The binder covers a patch of the molybdopterin synthase sulfur carrier subunit, a small bacterial protein, where a short helix, a neighbouring loop and the C-terminal tail come together. Prolines and aliphatic side chains make up the middle of this surface, and arginines line its rim.

Target sequence: MPIVVRVPTPLRRLTNGQGEISVDVEGPISLSELIERLEGMFPGVKERLLDENGEIRRFVNLYVNDEDVRFLQGVQTQLKPGDVLSIVPAIAGGL

Starting nanobody: EVQLVESGGGLVQAGGSLRLSCVASGIDISDDLLAWYRQPPGNERDWVATIVGGTAKYADSVKGRFTVSRDNAKNTLYLQMNSLEPEDTATYYCWDFLEDIWGQGTLVTVSS

Residues are numbered sequentially along each chain, not by an antibody scheme. Every effect described rests on a computed model of the complex, so neither structures nor outcomes are measured. Each mutant is compared with the parent sequence, meaning the best design up to that point, and all changes are made in the binder.

The first mutant, p.Glu99Ile, replaces a CDR3 glutamate that forms a salt bridge with target Arg48. It is expected to be a weaker binder. Isoleucine only grazes the arginine, and binder Phe97 loses its backbone hydrogen bond to target Arg57. A new salt bridge from binder Asp32 to target Arg13 apparently cannot make up for the lost charge pair.

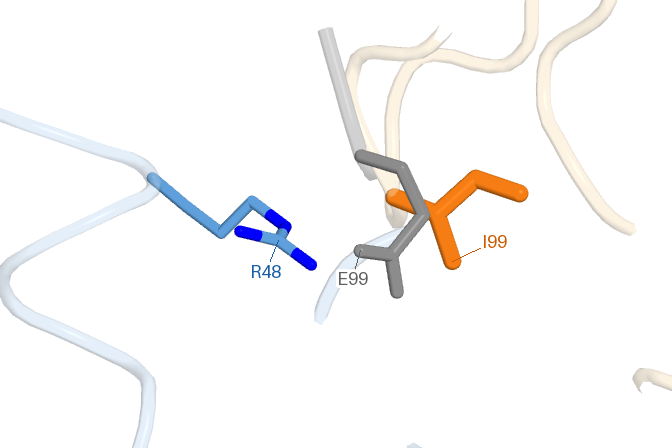
The p.Glu99Ile change beside target Arg48, with the old side chain gray, the new one orange and target residues blue. Here and below, any dashes link polar atoms that lie close in one sampled model; only those that persist from model to model count as bonds in the text.

In CDR1, p.Ile27Met alters a residue that brushes target Arg13. The modelled interface is essentially unchanged. Methionine makes no lasting contact with the target, suggesting that this peripheral position contributes little. The parent sequence is kept.

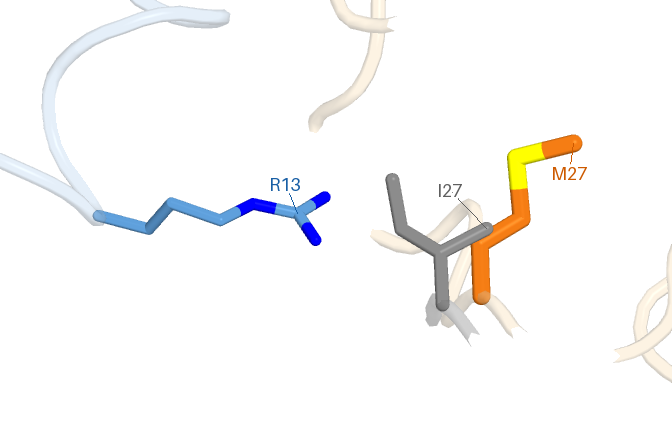
The p.Ile27Met change with target Arg13.

The changes p.Asp32Tyr and p.Leu33Thr come together in CDR1. Asp32 lies at the fringe of target Pro10 and Arg13, while Leu33 rests against Pro10, Pro89 and Ile91. The modelled interface deteriorates sharply, and the nanobody can no longer be placed reliably. Threonine may cover that nonpolar patch poorly, or tyrosine may crowd its edge.

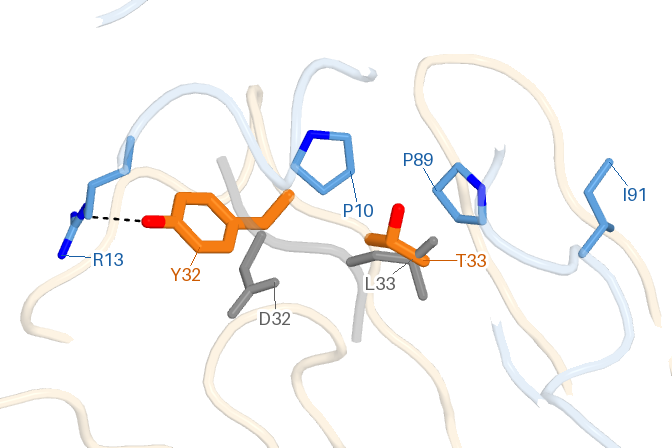
The p.Leu33Thr and p.Asp32Tyr changes with target Pro10, Arg13, Pro89 and Ile91.

In CDR3, p.Phe97Leu is paired with p.Leu98Asp. Phe97 nestles among target Pro10, Leu11, Arg57, Val60 and Pro89, and Leu98 lies against Arg13 and Arg48. Their backbones hydrogen-bond to Arg57 and Arg48, respectively. The pair is expected to reduce affinity greatly, and no dependable binding mode emerges. Both changes remove nonpolar surface from the middle of the interface, though their shares cannot be separated.

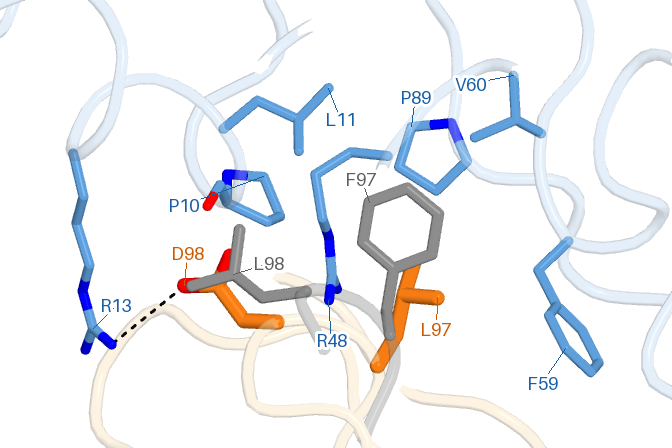
The p.Phe97Leu and p.Leu98Asp changes with target Pro10, Leu11, Arg13, Arg48, Val60 and Pro89.

The CDR2 change p.Thr50Val affects a threonine in contact with target Ile91. It is expected to enhance affinity, and the mutant becomes the parent sequence. Valine keeps the same contact and nearly the same shape, with a methyl group in place of the hydroxyl. Removing a polar group from beside an isoleucine probably explains the gain.

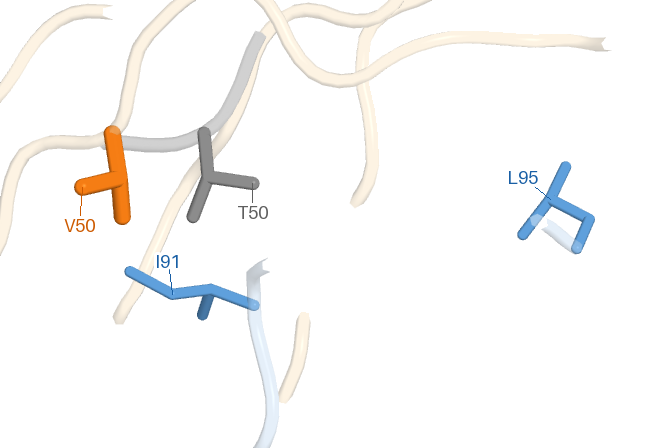
The p.Thr50Val change with target Ile91 and Leu95.

Next, p.Asp28Ser accompanies p.Phe97Leu. Asp28 makes a backbone hydrogen bond with target Arg13, and Phe97 occupies the hollow between Pro10, Leu11, Val60 and Pro89. A much weaker binder is expected, with no trustworthy docked arrangement. Leucine may underfill the hollow, although the loss of a negative charge near Arg13 could also matter.

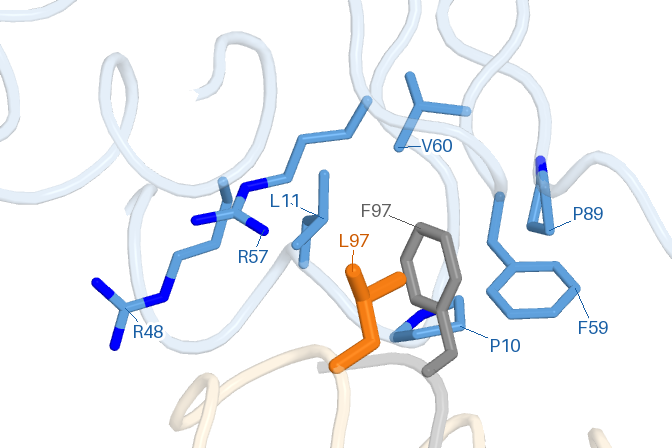
The p.Phe97Leu change with target Pro10, Leu11, Arg57, Val60 and Pro89.

Two nonpolar side chains grow in p.Val52Leu and p.Leu98Phe. Val52, in CDR2, just reaches target Pro10, while Leu98 leans on Arg13 and hydrogen-bonds to Arg48 through the backbone. The modelled interface improves, and both changes pass into the parent sequence. Leu52 now meets target Thr9 and Pro10. Phe98 keeps the hydrogen bond and spreads across Leu11, Arg13, Leu14 and Arg48, while binder Leu33 and Val50 pick up the target's terminal Leu95. An aromatic ring plausibly suits a site built from leucines and arginines, but neither change is tested alone.

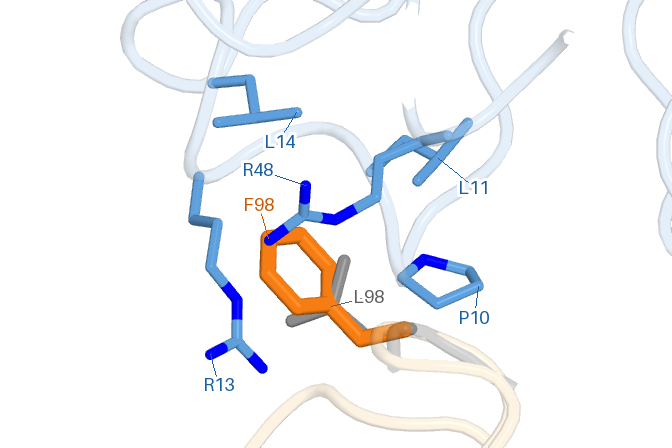
The p.Leu98Phe change with target Leu11, Arg13, Leu14 and Arg48.

With p.Asp32Leu, the aspartate at the fringe of target Pro10 and Arg13 is replaced on its own. This is expected to reduce affinity substantially. Leucine only skims Arg13, and contacts fade between binder Leu33 and target Leu95, and between binder Trp47 and target Ile91. The slight direct contacts of Asp32 do not explain so large an effect; its charge or its influence on loop shape may be involved.

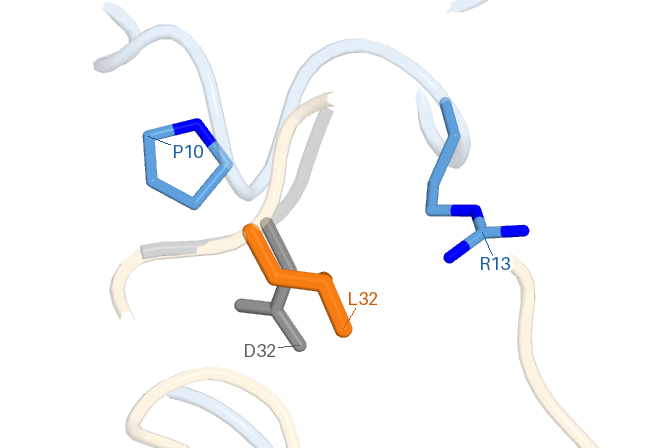
The p.Asp32Leu change with target Pro10 and Arg13.

Another mutant combines p.Leu52Ile with p.Asp100Pro. Leu52 touches target Thr9 and Pro10, and Asp100, in CDR3, forms salt bridges with Arg57 and Arg58. The modelled interface deteriorates severely, leaving the binder's position uncertain. Proline removes the charge and constrains the backbone, which seems more disruptive than exchanging leucine for its isomer, though neither is isolated.

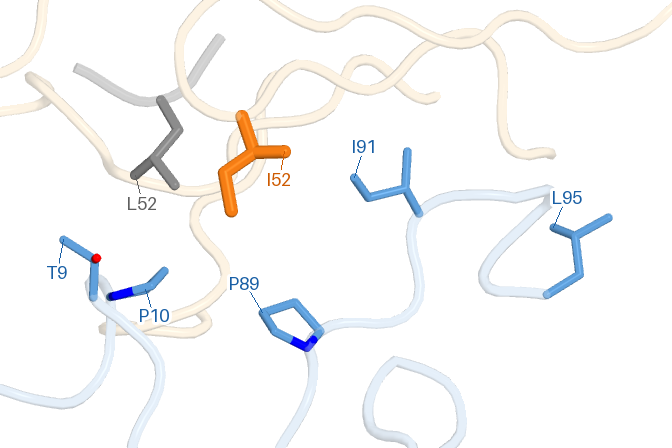
The p.Leu52Ile change with target Thr9, Pro10 and Leu95.

The changes p.Leu33Pro and p.Phe98Leu act on opposite sides of the site. Leu33 contacts target Pro10, Pro89, Ile91 and Leu95, and Phe98 covers Leu11, Arg13, Leu14 and Arg48. This mutant is expected to be a far weaker binder, and it finds no convincing fit. Because earlier parents accommodate leucine at 98, suspicion falls mainly on the proline, which may distort the end of CDR1.

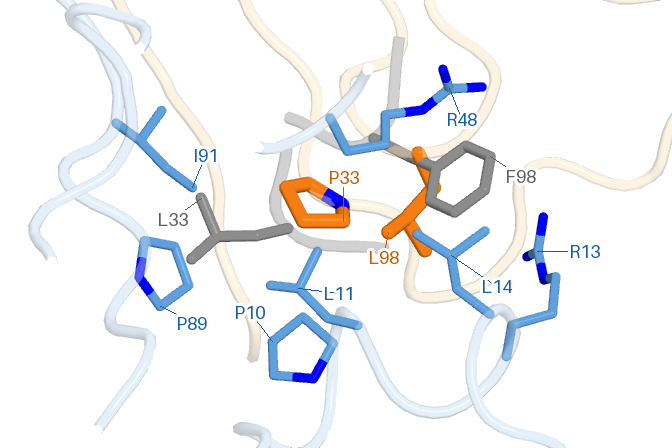
The p.Phe98Leu and p.Leu33Pro changes with target Pro10, Leu11, Arg13, Leu14, Pro89 and Ile91.

In CDR1 again, p.Asp31Arg joins p.Leu33Phe. Asp31 lightly touches target Thr9, Pro10 and Arg13, and Leu33 sits on the proline and isoleucine patch. A large drop in affinity is expected, and the complex is too uncertain for contacts to be read. The new arginine could repel Arg13, or phenylalanine could be too bulky for the space leucine fills.

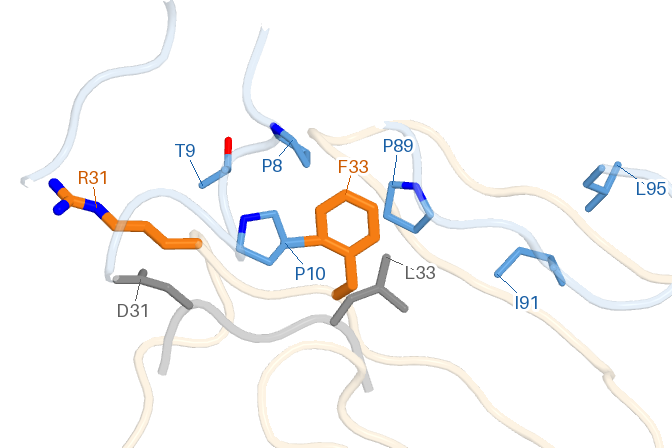
The p.Leu33Phe and p.Asp31Arg changes with target Thr9, Pro10, Pro89 and Ile91.

The pairing of p.Leu52Ile and p.Phe97Leu alters the residue beside target Thr9 and Pro10, along with the ring in the central hollow. The modelled interface deteriorates markedly, and no reliable orientation remains. Leucine at 97 has now fared badly with each partner change, which points to a need for the larger ring, although Ile52 is not cleared.

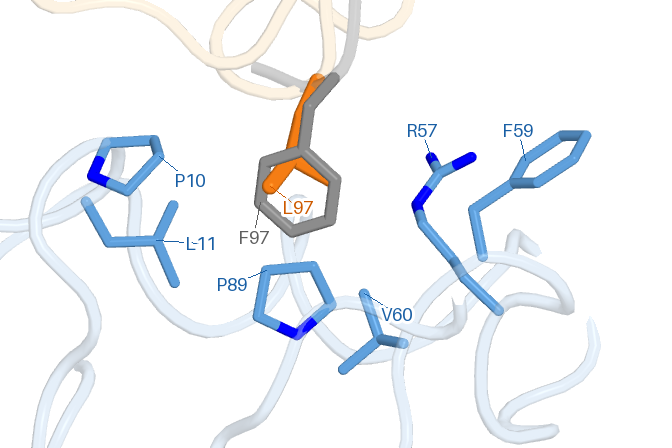
The p.Phe97Leu change with target Pro10, Leu11, Val60 and Pro89.

In the mutant with p.Asp28Glu and p.Phe98Lys, both original residues contact target Arg13, Asp28 by a backbone hydrogen bond and Phe98 by packing. The combination is expected to reduce affinity heavily, and the model cannot settle on a placement. Lysine would bring a positive charge between Arg13 and Arg48, a likelier cause than the longer acid at 28.

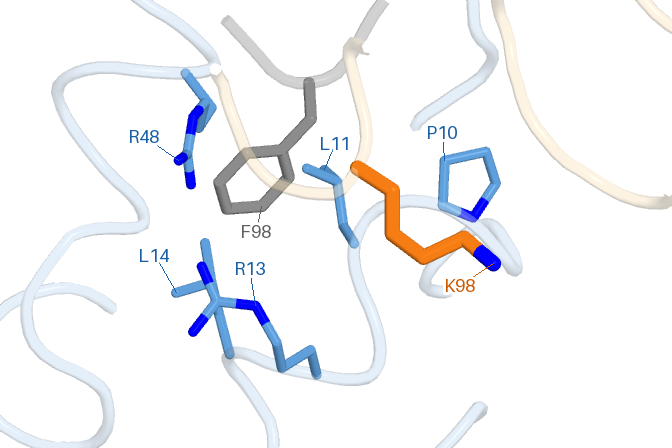
The p.Phe98Lys change with target Leu11, Arg13, Leu14 and Arg48.

The changes p.Leu33Arg and p.Phe98Tyr replace the leucine against target Pro89 and Ile91 and the ring against Leu11 and Leu14. The result is expected to be a much weaker binder, without a credible bound structure. Arginine would put a charge on a nonpolar patch, which may suffice as an explanation, so little can be concluded about tyrosine.

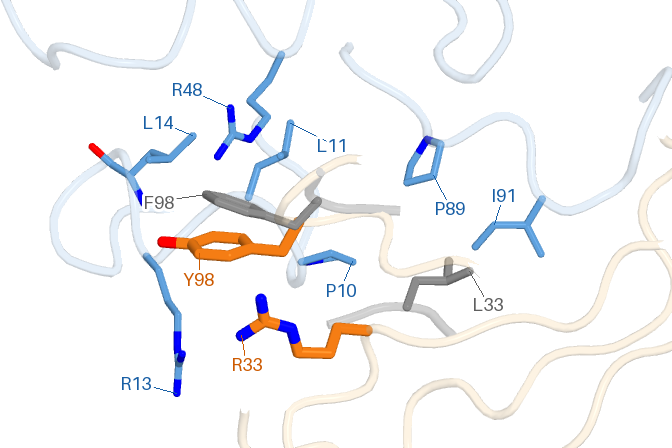
The p.Phe98Tyr and p.Leu33Arg changes with target Leu11, Leu14, Pro89 and Ile91.

A single change, p.Phe97Ser, removes the ring surrounded by target Pro10, Leu11, Val60 and Pro89. The modelled interface deteriorates drastically, and the docking becomes unreliable. Serine retains the backbone that bonds to Arg57 but would leave the hollow largely empty, so the side chain appears to be a principal anchor.

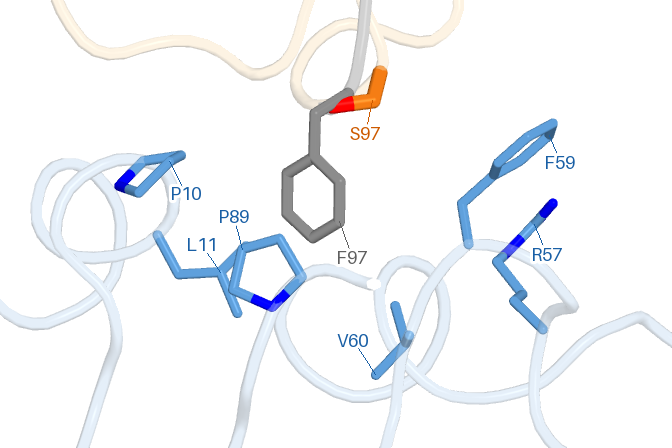
The p.Phe97Ser change with target Pro10, Leu11, Arg57, Val60 and Pro89.

Its neighbour is changed alone in p.Phe98Glu, where the ring spans target Leu11, Arg13, Leu14 and Arg48. This is expected to reduce affinity steeply, and no well-defined complex is predicted. Although arginines flank the site, an acid is no substitute. The position probably needs to cover the leucines and the hydrocarbon stems of those arginines.

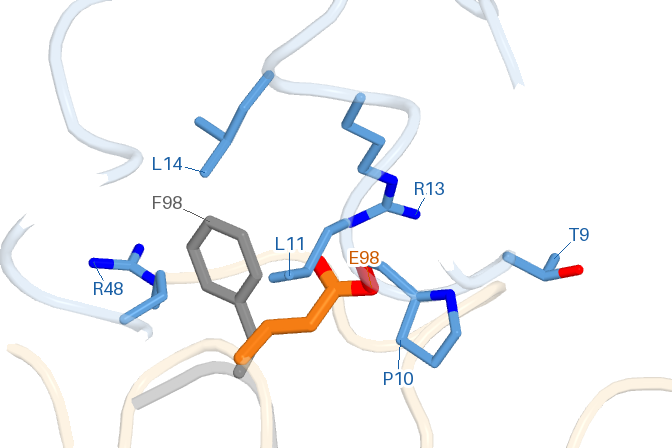
The p.Phe98Glu change with target Leu11, Arg13, Leu14 and Arg48.

In CDR2, p.Leu52Asp puts an acid where leucine meets target Thr9 and Pro10. Expected affinity stays about level, and the parent sequence is retained. Aspartate makes only glancing contact with those residues, and binder Leu33 loses target Leu95. Such tolerance suggests an undemanding edge position, and hints that the earlier joint gain owes more to Phe98 than to Leu52.

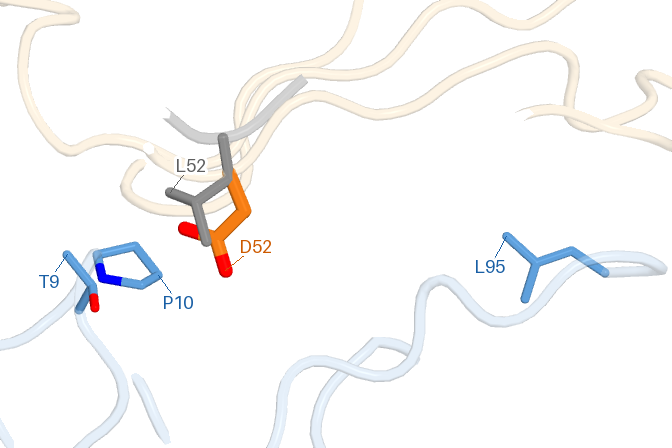
The p.Leu52Asp change with target Thr9, Pro10 and Leu95.

One side chain shrinks and another grows in p.Val50Ala and p.Phe97Trp. Val50 touches target Ile91 and Leu95, and Phe97 sits in the hollow. This mutant is expected to be a stronger binder and becomes the parent sequence. Trp97 keeps the contacts of phenylalanine, also lies against Arg57, and adds a hydrogen bond to the backbone of target Phe59. Ala50 scarcely reaches Ile91. Elsewhere, binder Asp31 meets target Thr9 and framework Tyr37 bonds to the backbone of target Ala92, while binder Leu33 and Leu52 shed some contacts. The indole, both large and able to donate a hydrogen bond, is the likely source of the gain, though alanine may help the binder reseat.

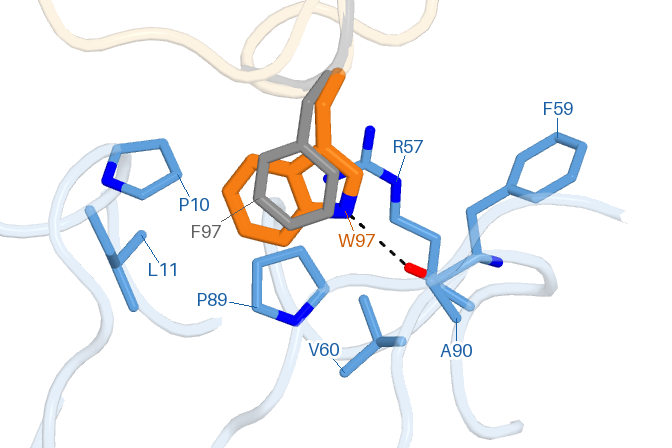
The p.Phe97Trp change with target Pro10, Leu11, Arg57, Phe59, Val60 and Pro89.

Within CDR3, p.Asp96Asn is combined with p.Phe98Trp. Asp96 has no persistent contact with the target, whereas Phe98 now lies against Arg13, Leu14 and Arg48. The modelled interface deteriorates, and the parent sequence stands. Trp98 extends to target Pro10 and Leu11, and binder Trp97 gains packing with Phe59, but binder Asp100 loses its salt bridge to target Arg57. The larger ring may shift the loop, or the missing charge at 96 may matter; broader contact alone does not ensure a gain.

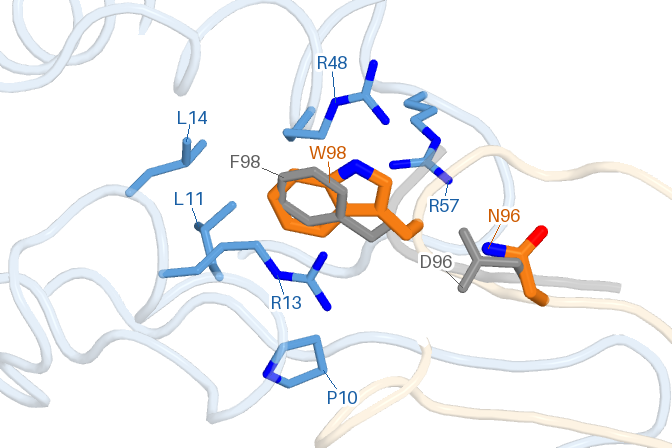
The p.Phe98Trp and p.Asp96Asn changes with target Pro10, Leu11, Arg13, Leu14, Arg48 and Arg57.

The best design overall carries p.Thr50Ala (by way of valine), p.Val52Leu, p.Phe97Trp and p.Leu98Phe. Its interface is confidently modelled, and it is expected to be a far stronger binder than the starting nanobody.

Final sequence: EVQLVESGGGLVQAGGSLRLSCVASGIDISDDLLAWYRQPPGNERDWVAAILGGTAKYADSVKGRFTVSRDNAKNTLYLQMNSLEPEDTATYYCWDWFEDIWGQGTLVTVSS

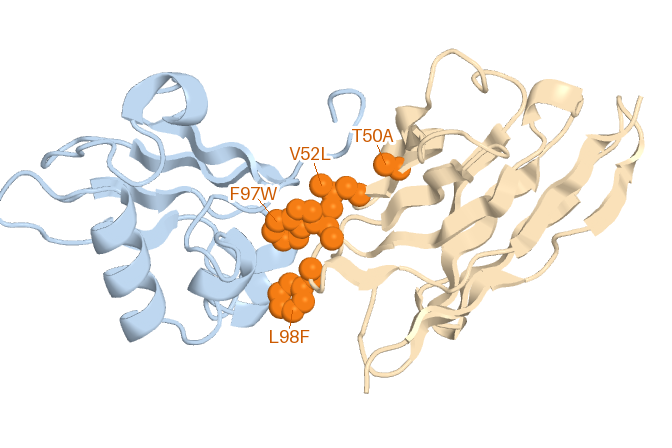
The whole final complex, with the target pale blue, the binder pale orange and side chains that differ from the start as orange spheres.

For this target, the predictions favor an interface carried by adjacent aromatic residues in CDR3. Binder position 97 does best with tryptophan, filling the hollow of target Pro10, Leu11, Val60 and Pro89 and bonding to the Phe59 backbone. Position 98 does best with phenylalanine against target Arg13, Leu14 and Arg48. Acids are favored around this core, with binder Glu99 paired to target Arg48, binder Asp100 to target Arg57 and Arg58, and aspartate retained at binder position 32. Facing target Ile91, the models favor leucine at binder position 33 and a small nonpolar residue at 50, while 27 and 52 allow some latitude. They argue against a smaller side chain at 97, a charge at 98 and removal of the rim acids. With less certainty, since these changes occur only in pairs, they also discourage replacing Leu33 or bringing prolines and positive charges into the contacting loops.